Target, phosphonopyruvate decarboxylase from Rathayibacter toxicus: MLDPRDAITDLVSRFPESIFVSTCGFITRDLLAVADRPKNFYLVGSMGMALPVAVGIAMTRPHDHLVVLDGDGSFAMNLGASALMGNHRLRITHAVLDNGRHESTGGQQTVGIADFRALGYGLGYDDVREIDVLPDPHKIGASGSTLVRYLCGTRSAGAGPRLELAPEQLAARFRAAISTEAAA

Starting minibinder: GDFLFEELAKNPDAKEIKEKNVEYRKKAKKVLERGARGEDTEKEIQALAKDKEVEEAADRFARHVKKYFSQ

Predicted starting complex, target first:
């Protein structure tokens, strides 16, 4: 099983120029510890909204690629913006850091890759991937949308530093970074 | 004013998405448990992907976010 920080490191390595949007909680703290960058949008207190926010940003930025970090398990995907993937051609890598085996012993369910692919393609993603060991030699394309599941353990509970910037400072830093990077 | 997270939190379409996701997660959990037991869940998985009311709310919310980040 992967450490969530190793999964995030893999994504940053694959997409060093991309905009990252991270769900609140431990995922945001892990991204902060791995690679704090001006083009990171850290959600604070808005559970389940990372992908909808990324879709809205992507709709005006056809030349940018976005990475969404989501941590709520394999089939707990947010129906919101995921339901839009079939209606828009967006350059989004939606990464689910999935701890499909829960703290309880025995009997825990993991959605099989066939069922996970069926859901992802049904929601309109161009590609659906699963990664359970790193390094992974297969490229993740950035010309369309990809749903990728990283099979993660639950060992990162003592995770990284707390986010110290206020929400308006985070928003201001992010807006400045994407305005500078946009070809106007 | 200029607090992105407050504007997003107040958005009624965001509230509808969150409420629908509570029900979605309950349904998805049951389907996951059946699939883990080896049952054929393809139809239920396809049904989980199709919710036009959530899709319409998500579209309105995404357009709100789009406007916020547009000049």
């Amino acid at each position: 099983m992967l450490d969530p920080r190793d999964a995030i490191t893999d994504l940053v390595s694959r997409f060093p120029e991309s905009i990252f949007v991270s769900t609140c909680g431990f995922i945001t703290r892990d991204l902060l510890a791995v690679a704090d960058r001006p083009k990171n949008f850290y959600l604070v207190g808005s559970m389940g909204m990372a992908l909808p926010v990324a879709v809205g940003i992507a709709m005006t930025r056809p030349h940018d690629h976005l990475v969404v970090l989501d941590g709520d398990g394999s089939f707990a995907m947010n129906l919101g913006a995921s339901a839009l993937m079939g209606n828009h051609r967006l350059r989004i890598t939606h990464a689910v850091l999935d701890n499909g085996r829960h703290e309880s012993t025995g009997g825990q369910q993991t959605v099989g890759i066939a069922d996970f692919r069926a859901l992802g393609y049904g929601l309109g993603y161009d590609d659906v991937r699963e990664i359970d060991v790193l390094p992974d030699p297969h490229k993740i394309g950035a010309s369309g949308s990809t749903l990728v599941r990283y099979l993660c353990g639950t060992r990162s509970a003592g995770a990284g530093p707390r986010l110290e910037l206020a929400p308006e400072q985070l928003a201001a830093r992010f807006r400045a970074a994407i305005s500078t990077e946009a070809a106007a | 004013g200029d607090f992105l997270f407050e504007e997003l939190a107040k958005n009624p379409d965001a509230k509808e998405i969150k409420e629908k996701n509570v029900e979605y997660r309950k349904k998805a959990k049951k389907v996951l448990e059946r699939g883990a037991r080896g049952e054929d869940t393809e139809k239920e998985i396809q049904a989980l992907a199709k919710d036009k009311e959530v899709e319409e709310a998500a579209d309105r919310f995404a357009r709100h976010v789009k406007k916020y980040f547009s000049q």

All structures and binding effects here are computed rather than measured, and may be mistaken.

## Variant 1: Glu33Asp

Binder Glu33, in helix 2, has no stable contact with the target. Glu33Asp is predicted to preserve affinity. Aspartate keeps the charge and likewise makes no lasting contact, so the starting design remains the current lead.

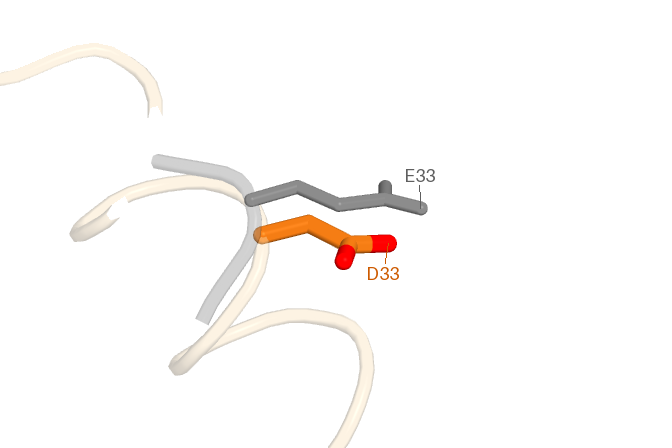
Glu33Asp with the old binder overlaid on the new pose, old side chain gray and new orange; target residues, blue in close-ups, are too distant to appear. Dashes in these pictures mark polar contacts in a single prediction; the text follows the consensus of the predictions, so the two can differ.

## Variant 2: Leu32Glu

Binder Leu32, in helix 2, grazes target Gln109 and Val111. Swap in glutamate and the binder is expected to bind much like the current lead. Glu32 finds no steady partner, but the pose shifts, bringing binder Phe5 against target Val44 and binder Leu8 against target Met49. Leucine stays.

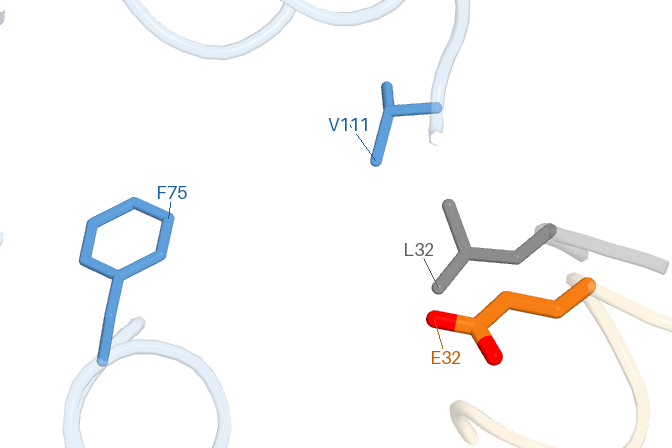
Leu32Glu beside target Phe75 and Val111.

## Variant 3: Phe3Tyr

Phe3, in the binder's N-terminal loop, rests against target Glu168. Predicted affinity after Phe3Tyr stands level with the current lead's. Tyrosine also reaches target Pro167 and Ala171, and binder Asp2 meets target Leu43. The wider contact brings no evident benefit, and the mutation is dropped.

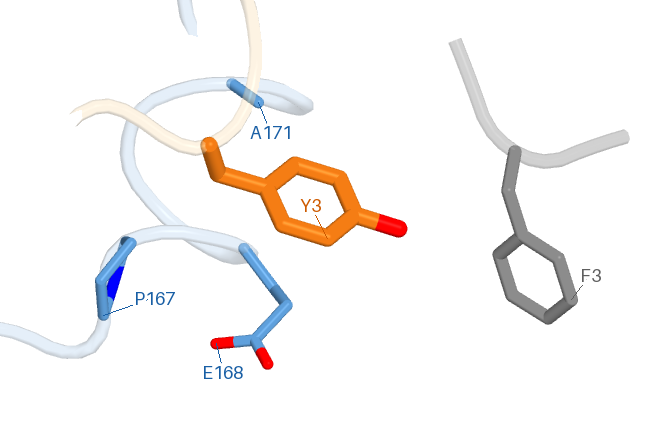
Phe3Tyr with target Pro167, Glu168 and Ala171, the old binder overlaid on the new pose.

## Variant 4: Asn21Gln

Binder Asn21, in helix 2, lies against target Asn78 and hydrogen-bonds to it. Asn21Gln is predicted to enhance affinity. Glutamine keeps those interactions and adds a hydrogen bond to the backbone of target Gly48, so its extra methylene plausibly lets the amide bridge the two sites. Binder Asp2 also hydrogen-bonds to target Ser46, and binder Leu4 reaches target Leu170. This variant becomes the current lead.

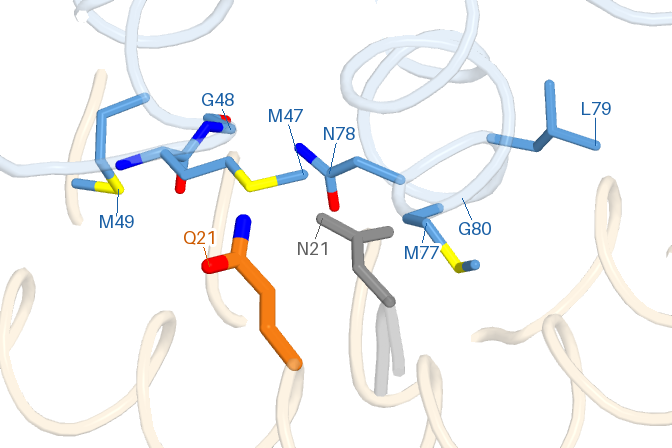
Asn21Gln among target residues including Gly48, Met49 and Asn78.

## Variant 5: Phe3Met/Tyr68Trp

Binder Phe3 now only brushes target Val44, while Tyr68, in binder helix 4, leans on target Arg175 and hydrogen-bonds to it. Make both swaps and the binder ends up weaker in the prediction. Met3 has no stable contact, and Trp68 stays against Arg175 without the hydrogen bond. The binder loop also loses its hold on target Ser46 and Leu170. Neither mutation can be blamed individually, and both are discarded.

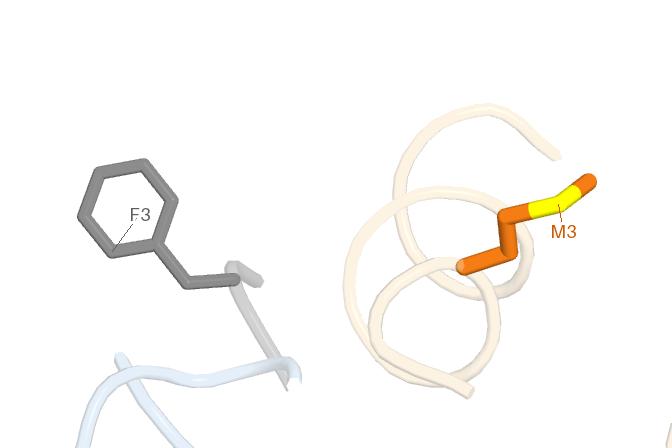
Phe3Met, the old binder overlaid on the new pose, with no target residue near enough to draw.

## Variant 6: Phe3Asn/Glu55Gln

Binder Phe3 skims target Val44; Glu55, in binder helix 4, touches target Ala83 and hydrogen-bonds to Asn87. Computed affinity after this pair falls below the current lead's. Asn3 grazes target Pro167, and Gln55 contacts Gly80 and Ala83 but loses the bond to Asn87. Binder Phe5 gains target Leu43, and a backbone hydrogen bond links binder Tyr68 with target Arg175, yet the loop again releases Ser46 and Leu170. Losing the carboxylate, a strong acceptor, may matter, as may replacing the ring at position 3. Neither mutation is kept.

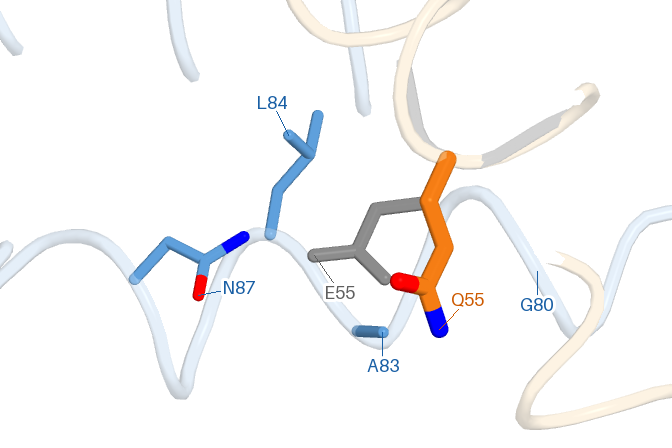
Glu55Gln with target Gly80, Ala83, Leu84 and Asn87.

## Variant 7: Ile17Phe/Tyr24His

Both positions lie in binder helix 2. Ile17 touches target Met49, while Tyr24 covers target Met77, Asn78 and Leu79 and hydrogen-bonds to the backbone of Leu79 and Gly80. The variant is modelled as affinity-enhancing.

Phe17 spreads across target Met49, Pro52 and Ala81, a nonpolar patch suited to a broad ring. The smaller His24 keeps the backbone bonds and the Asn78 contact, perhaps leaving room for binder Ile45 and Leu48, which now reach target Leu79. Contact with target Leu84 passes from binder Ala58 and Asp59 to Glu55. Either mutation could account for the gain, and both enter the current lead.

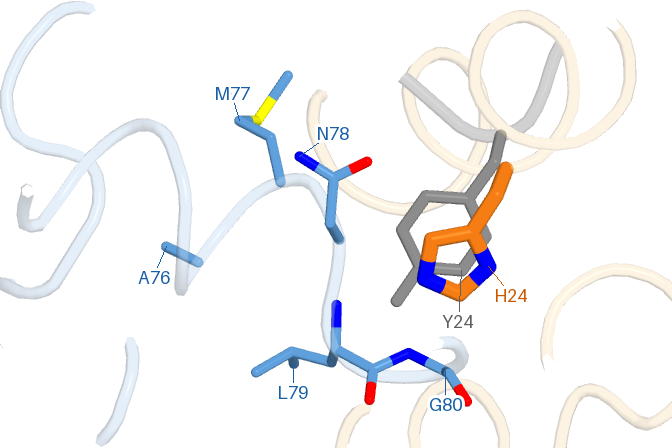
Tyr24His beside target Ala76, Met77, Asn78, Leu79 and Gly80.

## Variant 8: Leu32Phe

In the current lead, binder Leu32 nestles against target Ala76, Gly112 and Ile113. Swap in phenylalanine and predicted binding stays about the same. The ring trades Gly112 for Met77, and binder Ile45 gains target Ile113, but Ile45 and Leu48 lose target Leu79, and binder Lys29 loses Met77. The added bulk seems merely to redistribute contacts, and leucine is retained.

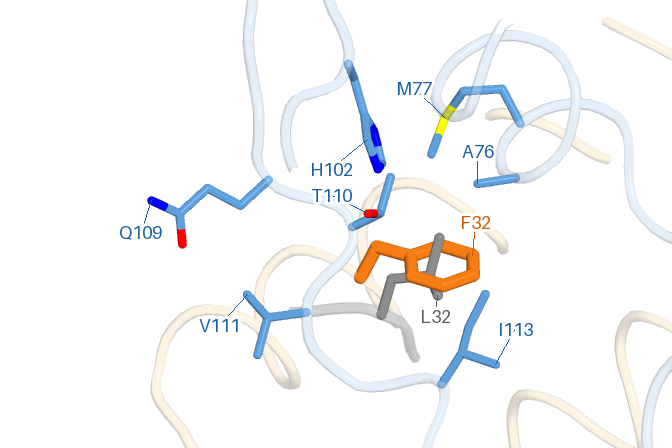
Leu32Phe among target residues including Ala76, Met77 and Ile113.

## Variant 9: Ala49Met/Tyr68Val

Ala49, in binder helix 3, touches target Leu123, and binder Tyr68 lies along target Arg175, now without a hydrogen bond. Expected affinity after both mutations stands level with the current lead's. Methionine extends to target Leu79, Leu119 and Gly122, while valine hardly reaches Arg175. Binder Asp59 gains a hydrogen bond to target Asn87, but binder His24 loses its bond to Leu79. A gain at one site could be masking a loss at the other. The pair is set aside.

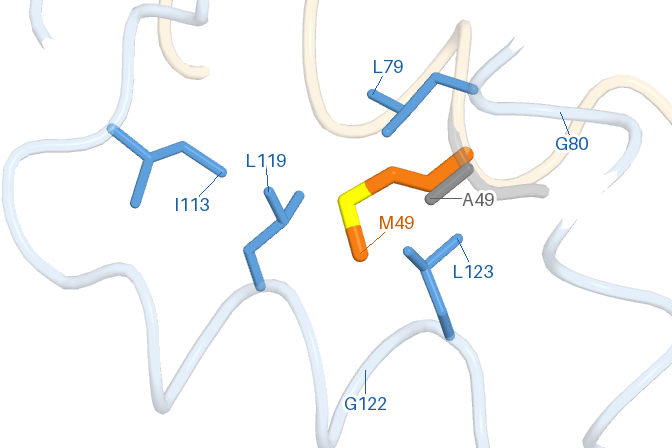
Ala49Met among target residues including Leu79, Leu119, Gly122 and Leu123.

## Variant 10: Tyr68Val

Here only binder Tyr68, resting on target Arg175, is replaced. Tyr68Val is predicted to be affinity-preserving. Valine again makes only glancing contact, binder Gln21 loses its bond to target Gly48, and binder Glu55 leaves target Leu84. The ring appears to contribute little in this lead, which stays unchanged.

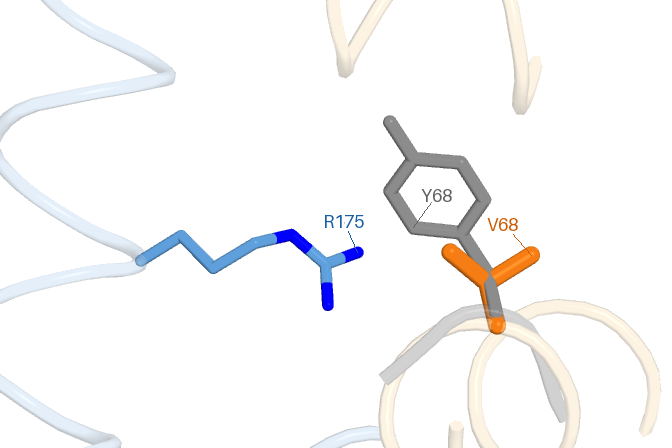
Tyr68Val beside target Arg175.

## Variant 11: Ala49Met

Binder Ala49, against target Leu123, is now mutated alone. Swap in methionine and the modelled binder holds on about as well as the current lead. Met49 again spans target Leu79, Leu119, Gly122 and Leu123, but binder Ile45 loses Leu79 and Leu119, and binder His24 loses its Leu79 bond. Methionine probably takes over surface that its neighbors already covered. Alanine stays.

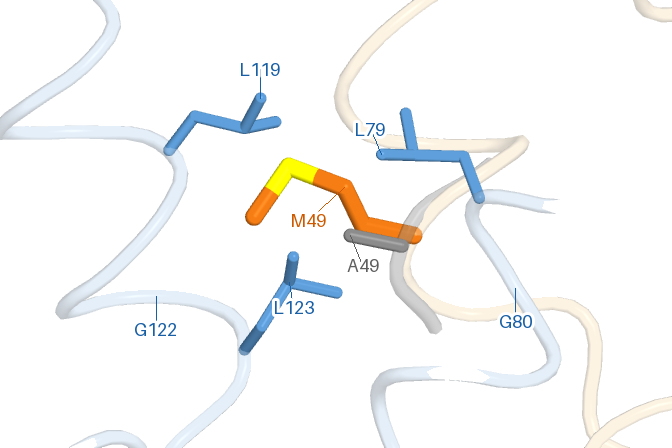
Ala49Met with target Leu79, Gly80, Leu119, Gly122 and Leu123.

## Variant 12: Phe5Tyr/Lys18Glu

Phe5, in the binder loop, sits against target Phe41, Ala171 and Phe174, and Lys18, in binder helix 2, touches target Met49. Predicted affinity after the pair roughly matches the current lead's. Tyr5 leaves that hydrophobic patch to contact Met49 and hydrogen-bond to target Ser46, perhaps because its hydroxyl needs a polar partner. Glu18 still touches Met49 despite the reversed charge. Binder Gln21 loses its hydrogen bonds, and the contacts do not explain why this costs so little. Neither mutation is adopted.

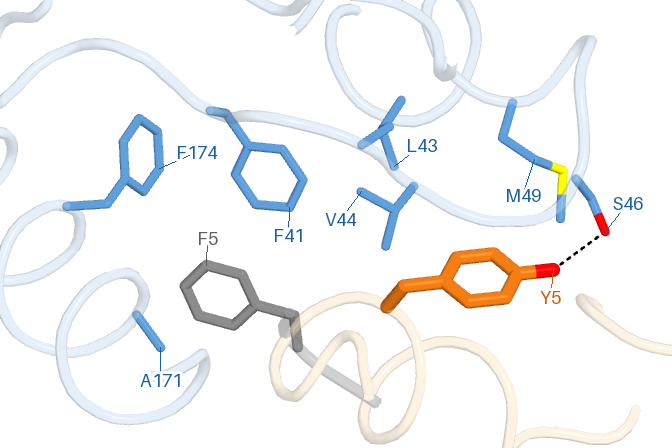
Phe5Tyr among target residues including Phe41, Ser46, Met49, Ala171 and Phe174.

## Variant 13: Asp2Asn/Tyr68Phe

Binder Asp2, in the loop, now only skims target Val44, and binder Tyr68 rests on target Arg175. The variant is computed to preserve affinity. Asn2 brushes target Tyr42, Val44 and Pro167, and Phe68 keeps the Arg175 contact. Neither the charge nor the hydroxyl seems essential here, and the current lead stands.

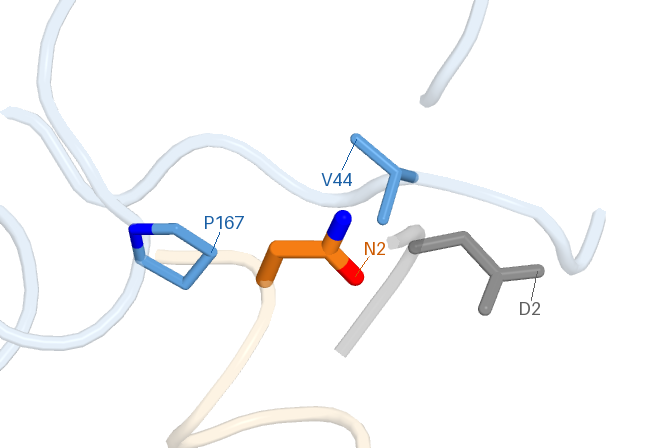
Asp2Asn with target Val44 and Pro167, the old binder overlaid on the new pose.

## Variant 14: Arg25Gln

Binder Arg25, in helix 2, lies against target Met47 and Met77. Swap in glutamine and predicted binding is little changed. Gln25 keeps Met77, gives up Met47 and hydrogen-bonds to target Asn78, while binder Leu32 loses target Gly112. The new bond may simply offset the lost packing. Arginine is retained.

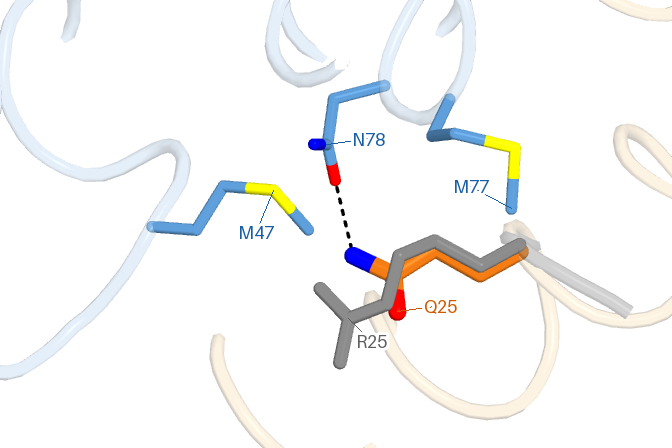
Arg25Gln with target Met47, Met77 and Asn78.

## Variant 15: Gln46Asp

Binder Gln46, in helix 3, makes glancing contact with target Leu119. Modelled affinity after Gln46Asp stands level with the current lead's. The shorter aspartate has no steady contact, suggesting that this peripheral position contributes little. The mutation is not carried forward.

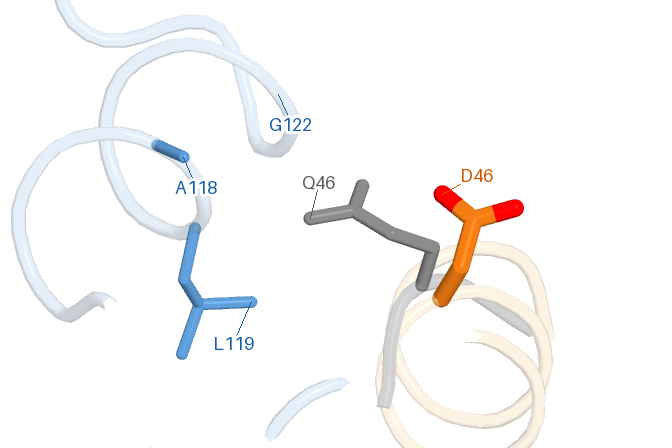
Gln46Asp near target Ala118, Leu119 and Gly122.

## The final design

The best design is variant 7, carrying Ile17Phe/Asn21Gln/Tyr24His. It is predicted to bind far better than the starting design, with a confidently modelled interface.

Final sequence: GDFLFEELAKNPDAKEFKEKQVEHRKKAKKVLERGARGEDTEKEIQALAKDKEVEEAADRFARHVKKYFSQ

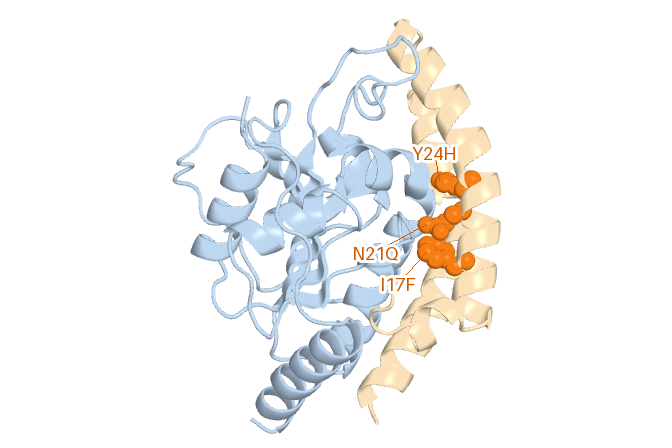
The final complex, target pale blue and binder pale orange, with side chains that differ from the start as orange spheres.

## What the target wants

The predictions favor broad nonpolar coverage with a few well-placed polar groups. In binder helix 2, they favor glutamine at 21, long enough to reach both target Gly48 and Asn78. They also favor, as a pair, an aromatic ring at 17 over target Met49, Pro52 and Ala81 and a compact polar ring at 24 against the Leu79 and Gly80 backbone.

Binder helix 4 lays hydrophobic Phe61, Val65 and Phe69 along the target helix running from Met49 to Ile57, with Phe69 also reaching Phe41, Phe174 and Ile178; these positions were not varied. Binder Leu4 and Phe5 cover target Phe41 and Ala171, while Ile45, Leu48 and Ala49 cover target Leu79, Leu119 and Leu123. Binder Glu55 and Asp59 offer carboxylates to target Asn87 and His88.

The predictions argue against Phe3Met/Tyr68Trp and Phe3Asn/Glu55Gln, so keeping an aromatic residue at binder position 3 and glutamate at 55 is the cautious choice, though neither effect is isolated. Extra bulk at 32 or 49 mostly displaces neighboring contacts without predicted gain, and the changes tried at peripheral positions 33 and 46 make little difference.